Scientist: The target is the Bacillus signal transduction histidine kinase regulating citrate/malate metabolism.

Its sequence, possibly a single domain, is: MIVALSALLLSYKDKALKEDIRIHYKISDSLRDFPCKLFETNKIFGNLIMNAVEAVKELGDIPERTVYVQIDSGEGYYRIDVGNFGDVERFAEMVDRIFEEGFSTKGKKGRGYGLHIVKSVVEKHQGFIFPEIIDRMIVFKVRIPKELGDG

The starting minibinder is: SPDDIIERYFERRLAEEIEAARRRLRAGPPSAREIAQVRQKLLMAFDKLRNTRLAVRERRRARGEPIPPLPLSAEEEERAADRIIREILG

Co-folded model of the target and the binder:
Amino acid sequence: MIVALSALLLSYKDKALKEDIRIHYKISDSLRDFPCKLFETNKIFGNLIMNAVEAVKELGDIPERTVYVQIDSGEGYYRIDVGNFGDVERFAEMVDRIFEEGFSTKGKKGRGYGLHIVKSVVEKHQGFIFPEIIDRMIVFKVRIPKELGDG
Amino acid sequence: SPDDIIERYFERRLAEEIEAARRRLRAGPPSAREIAQVRQKLLMAFDKLRNTRLAVRERRRARGEPIPPLPLSAEEEERAADRIIREILG
Repeated sequence: MIVALSALLLSYKDKALKEDIRIHYKISDSLRDFPCKLFETNKIFGNLIMNAVEAVKELGDIPERTVYVQIDSGEGYYRIDVGNFGDVERFAEMVDRIFEEGFSTKGKKGRGYGLHIVKSVVEKHQGFIFPEIIDRMIVFKVRIPKELGDG
Repeated sequence: SPDDIIERYFERRLAEEIEAARRRLRAGPPSAREIAQVRQKLLMAFDKLRNTRLAVRERRRARGEPIPPLPLSAEEEERAADRIIREILG
């Protein structure tokens, strides 16, 4: 898990940098005992990170071309937060639909990244995904319960 | 407004979690682990609604607008979650 996660996160950082987009990682948990399988973990990170990258691509040449990824744990949860700057008023108008199958922020042609896939994986593992608006940032927060040790 | 839409989203989310808790705990005799997991999800949903409402209050106060009443305290949310679970379990 640790080696595969590091490689995955580096690949997204490299990919975003080719588009002049920075990914800032704050990682304080290696997800060693993460209950998701590797392909499920790839779906969570891939869809969240690339959704954020696509959102900031349309921003100008300003410091806001940064995606923030925080991975930690606490109070019985693994916590994954992915944030980007954006049009928070437009986001708030869409928030009821962002997890629906087939929804895309770029319409039917946008090839958006599927938040519904993230929700499905997260809920399979008894977790919770929710958006938050903090000033001018849109943050998707994933909380997945830690499994009890010998369960 | 954006504040109202986000608040309604978390209100609906809480209602969904209560219904999910009912289905999960009534599917068969639940273990202590299952009850704890349900409690944890309910508390997270309560906490998000509470924090959203606190944030709305702060933004309205800064704009000189009428502010809504204080939401439940964290301790009141814990008691509400425990009551919901007791009612589900009979």

Colleague: Every structure and effect described here comes from computational prediction, not measurement.

Scientist: What does E17R/R26S do in the binder's first helix?

Colleague: The starting design has no reliable placement on the target, so neither old residue has contacts to assign. The pair is predicted to be damaging. The mutant cannot be placed reliably either, leaving the decline unexplained. The starting design remains the template, the best design so far and the one we mutate.

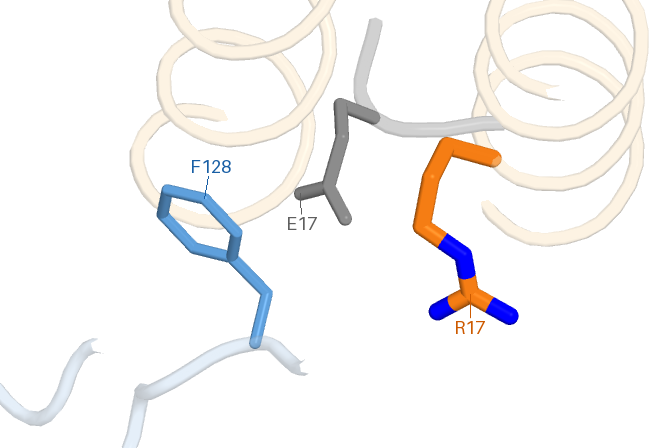
Binder mutation E17R is shown with target F128, with the old side chain in gray, the new one in orange and the target residue in blue. Dashes in these pictures mark polar contacts in a single prediction; only those that persist from model to model count as bonds in the text.

Scientist: What about I6V/M44Q, one mutation in each of the first two helices?

Colleague: Neither I6 nor M44 has a known partner in the template. Predicted affinity falls, and the placement stays uncertain. Both mutations reduce hydrophobic surface, which might matter, but their effects cannot be separated. Neither is kept.

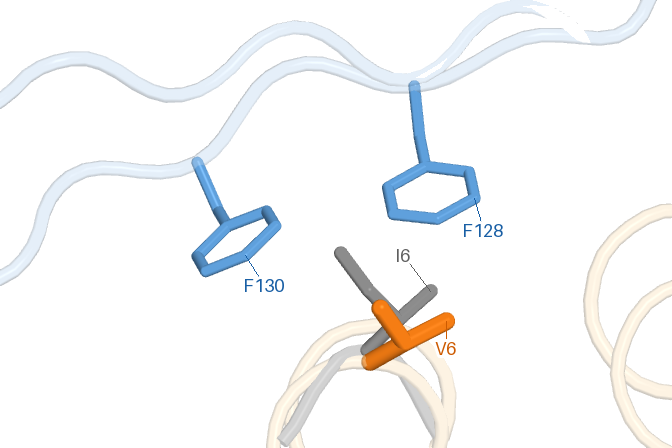
I6V is shown with target F128 and F130, with the old binder laid onto the new pose.

Scientist: And R33Y, in the second helix?

Colleague: R33's contacts are equally uncertain. Tyrosine is predicted to diminish binding, so arginine stays. Trading a positive charge for an aromatic ring yields no dependable arrangement from which to read a reason.

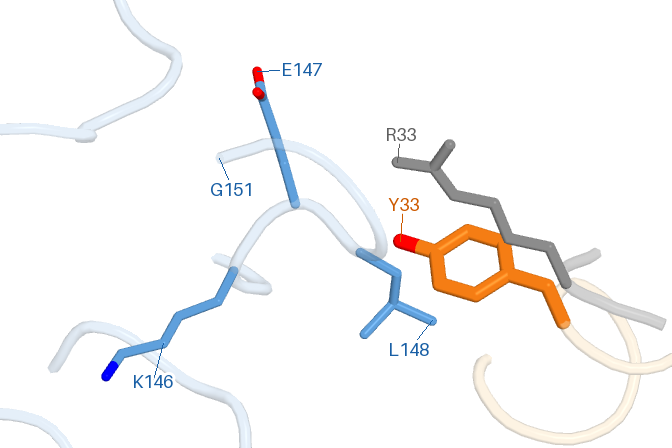
R33Y is shown with target K146, E147, L148 and G151.

Scientist: How does M44N fare?

Colleague: It replaces that same unplaced methionine with a short polar residue, and is predicted to be damaging. There are still no trustworthy contacts. Both mutants with an amide here fare worse, which tentatively suggests a preference for a hydrophobic side chain. The template keeps M44.

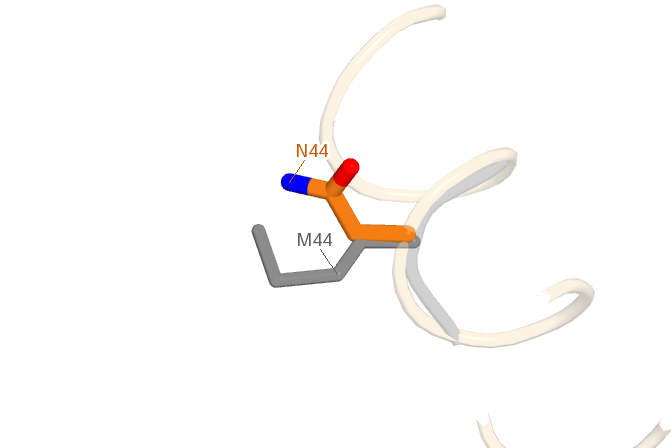
M44N is shown with the old binder laid onto the new pose and no target residue near enough to draw.

Scientist: What happens with I6L, in the first helix?

Colleague: The isoleucine, with no assignable contacts, gives way to its isomer. Predicted affinity rises sharply. The binder now adopts a defined position, with L6 against target V95 and I133. Isoleucine and valine branch right next to the backbone, whereas leucine branches farther out and suits a helix better. Its shape, its helical preference or both may explain the gain. This mutant becomes the template.

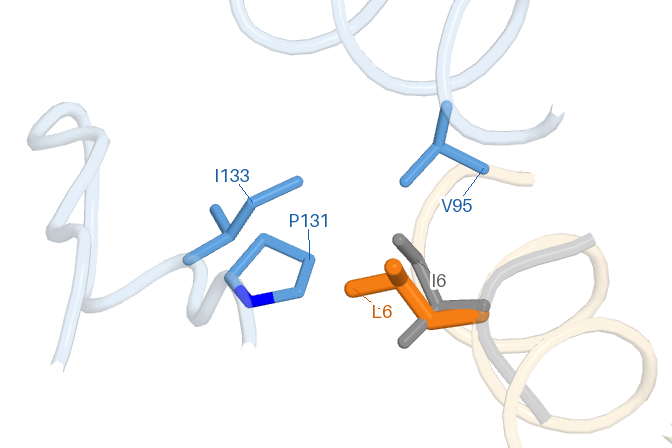
I6L is shown with target V95, P131 and I133.

Scientist: On that template, what does K48W do?

Colleague: K48, in the binder's second helix, lies against target F130 and forms a salt bridge with target E132. Tryptophan is predicted to be severely damaging, and the binder loses its defined position. The bulky ring probably fits poorly beside F130, and it cannot replace the charge pairing. The mutation is dropped.

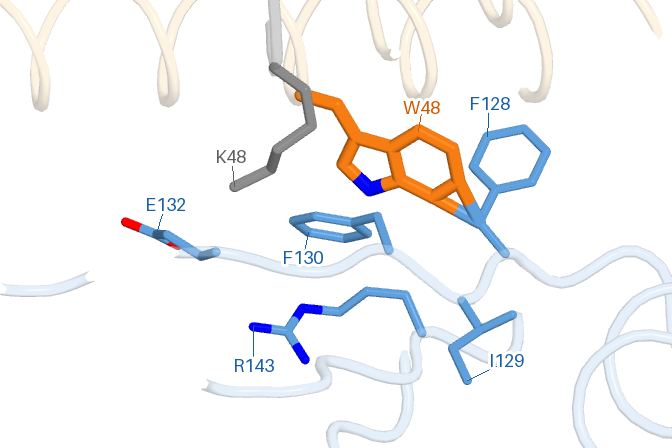
K48W is shown with target F128, I129, F130, E132 and R143.

Scientist: What about K48A/N51R?

Colleague: This replaces the same lysine, which meets target F130 and E132, along with N51, about a turn farther on and without a consistent partner. The pair is predicted to boost binding greatly. A48 still touches F130, while R51 rests on F130 and E132 and takes over the salt bridge, despite lying near the target's positive K141 and R143.

The binder's first helix adjusts too: L6 gains contact with target A92 as I5 loses it, Y9 reaches target D96, and F10 meets target P131. A small residue at 48 may allow a closer fit while arginine supplies the charge, but neither mutation can be credited alone. Both enter the template.

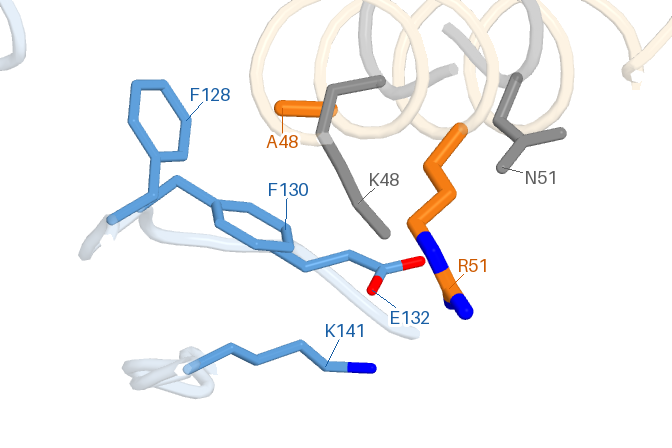
K48A/N51R is shown with target F128, F130, E132 and K141.

Scientist: And A48L at that position?

Colleague: The alanine's methyl group sits against target F130. With leucine, predicted affinity falls steeply, and no reliable arrangement remains. Together with the tryptophan result, this suggests little room for branched or ring-shaped bulk, whereas the earlier lysine is slender and can presumably bend toward target E132. A48 stays.

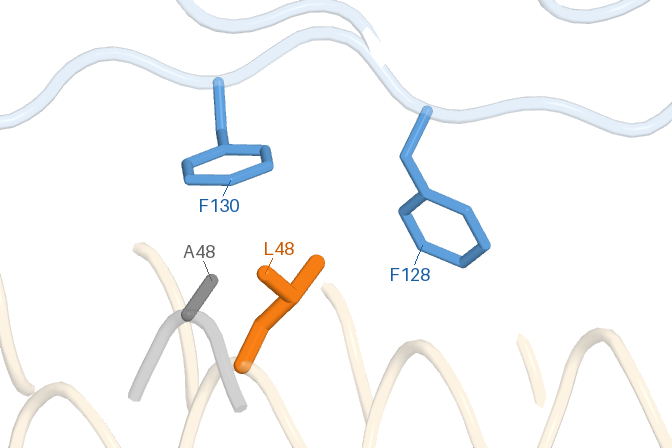
A48L is shown with target F128 and F130.

Scientist: Back in the first helix, how does L6F compare?

Colleague: L6 nestles among target A92, V95 and I133. Phenylalanine is predicted to diminish binding. It keeps those partners and adds target F91 and P131, but binder I5 loses its contact with target E93, and binder R51 no longer packs against target E132. The ring may shift the whole binder, so touching more residues locally need not improve the interface. Leucine is retained.

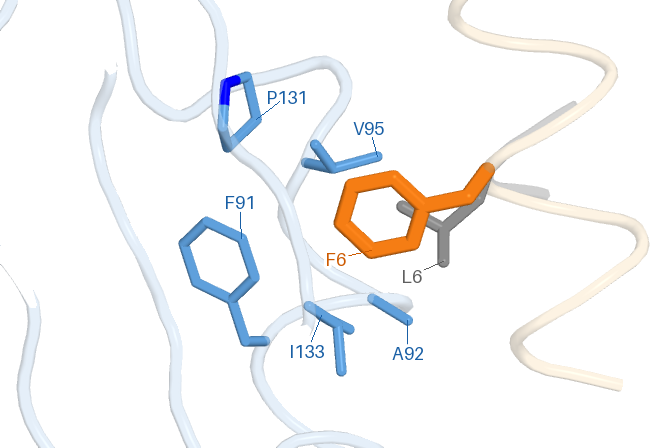
L6F is shown with target F91, A92, V95, P131 and I133.

Scientist: What is the effect of P2A/Y9L, in the same helix?

Colleague: P2 touches target E89, and Y9 lies across target V95 and D96. The combination is predicted to be highly damaging, and the binder can no longer be placed with confidence. Tyrosine's broad ring and polar tip plausibly suit that mixed surface, but losing the proline could also contribute. The template is unchanged.

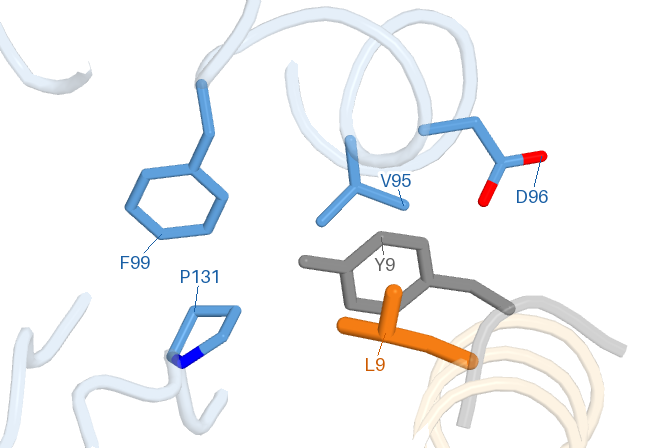
Y9L is shown with target V95, D96, F99 and P131.

Scientist: And the neighboring mutation F10L?

Colleague: The binder's F10 presses against target F130 and P131. Leucine is predicted to be advantageous, although it only grazes those residues. Elsewhere, binder P2 gains target V88 and binder I5 moves from target E93 to A92. Binder L6 trades target A92 and V95 for P131. Removing the ring may let the helix settle more comfortably. F10L joins the template.

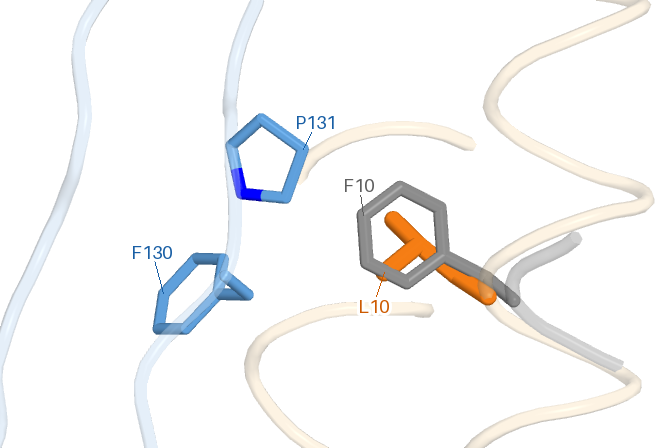
F10L is shown with target F130 and P131.

Scientist: What does R13F/A32P do?

Colleague: R13, in the first helix, leans on target F128 and hydrogen bonds to the backbone of target I129. A32, in the second, has no regular partner. Predicted affinity falls a long way. F13 still meets F128 but cannot make the hydrogen bond. Binder M44 loses target G127, binder R51 loses target F130, and binder E17 no longer lies near the like charge of target E123. The missing bond could be responsible, as could proline disturbing its helix. Neither mutation is carried forward.

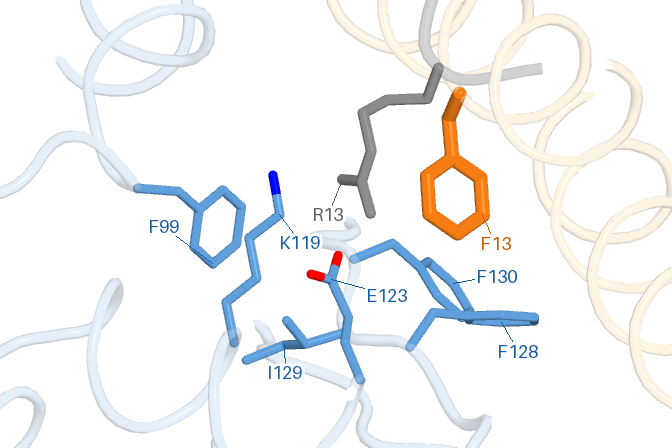
R13F is shown with target F99, K119, E123, F128, I129 and F130.

Scientist: How about R33M?

Colleague: In this template, R33 just brushes target L148 and G149. Methionine is predicted to be tolerated, with essentially no change. It makes no persistent contact, suggesting that arginine's light touch contributes little. The template stays as it is.

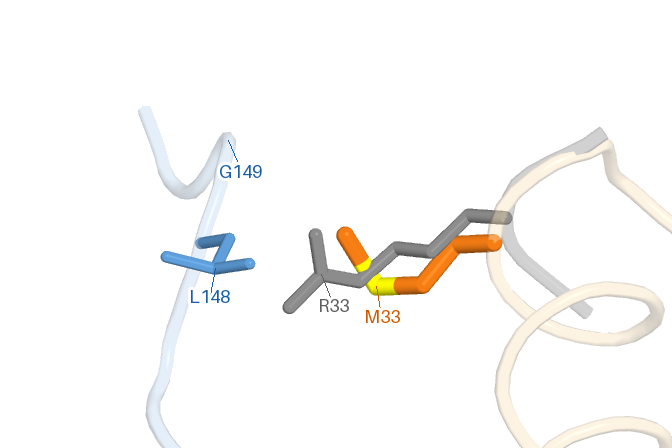
R33M is shown with target L148 and G149.

Scientist: And R33L?

Colleague: Starting from the same glancing contact with target L148 and G149, predicted affinity holds about level. Leucine does settle against L148, but this hydrophobic contact may be too peripheral to matter. It is not adopted.

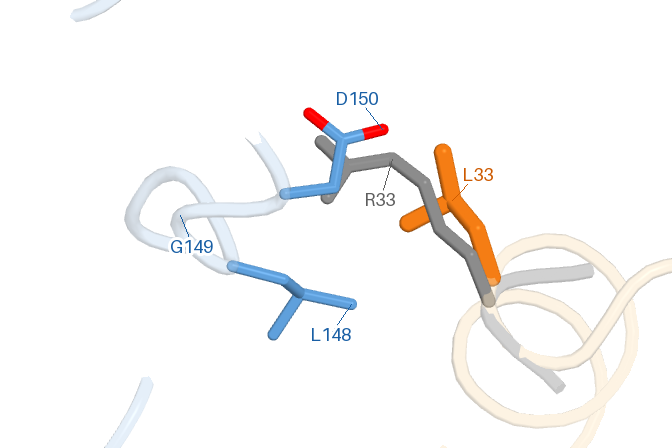
R33L is shown with target L148, G149 and D150.

Scientist: What happens with A45Q, farther along the second helix?

Colleague: A45 sits against target F128. Glutamine is predicted to diminish binding severely. It still touches F128, which binder A48 now reaches as well. However, binder E17 parts from target F128 and E123, and binder M44 loses target P145. A longer, polar side chain against that aromatic ring probably pushes the helices out of position. Alanine remains.

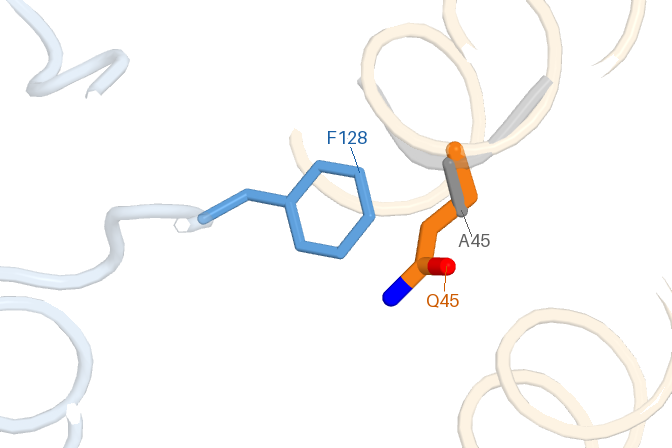
A45Q is shown with target F128.

Scientist: What about R33V?

Colleague: Again the arginine being replaced only skims target L148 and G149. Valine is predicted to be tolerated, without a clear gain or loss, and makes faint contact with L148. This fits a position that matters little in the current arrangement, though it does not explain the tyrosine result in the starting design. R33 stays.

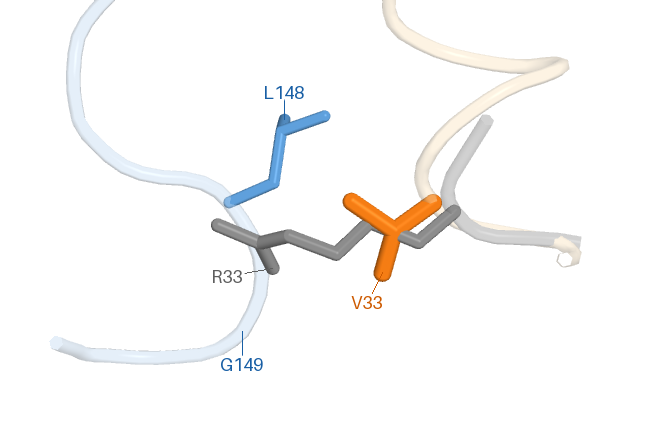
R33V is shown with target L148 and G149.

Scientist: Which design comes out best overall?

Colleague: The template carrying I6L/F10L/K48A/N51R. Its predicted binding is far better than the starting design's, and its interface is modelled with confidence.

Its sequence is: SPDDILERYLERRLAEEIEAARRRLRAGPPSAREIAQVRQKLLMAFDALRRTRLAVRERRRARGEPIPPLPLSAEEEERAADRIIREILG

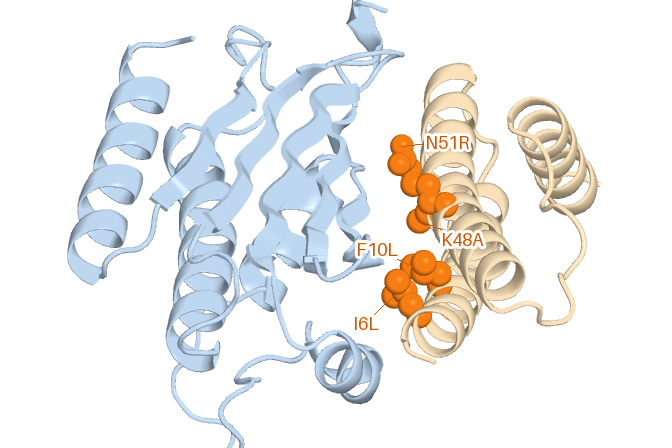
The whole final complex is shown with the target in pale blue, the binder in pale orange and the side chains that differ from the start as orange spheres.

Scientist: So what does this target want from a binder?

Colleague: The predictions favor two helices covering the target strand from F128 to I133 and its surroundings. In the binder's first helix, position 6 does best as leucine, against target P131, E132 and I133, and position 10 prefers leucine to phenylalanine. Binder Y9 covers target V95, D96 and P131, while binder R13 lies on target F128 and bonds to the strand's backbone. Both look worth keeping, though the evidence comes from double mutants. Binder R12 adds a salt bridge to target D96, whose contribution is untested.

In the second helix, the predictions favor alanines at 45 and 48, facing target F128 and F130. Beside them, the binder's flexible, hydrophobic M44 spans target Y77, G127, F128, R143 and P145. Arginine at 51, favored together with A48, pairs with target E132.

They argue against leucine or tryptophan at binder position 48, glutamine at 45, phenylalanine at 6 and, less certainly, polar amides at 44, while position 33 offers little to gain. Overall, they favor small side chains directly over the target's two phenylalanines, with longer ones reaching in from the sides to supply hydrophobic contact, hydrogen bonds and charge pairing.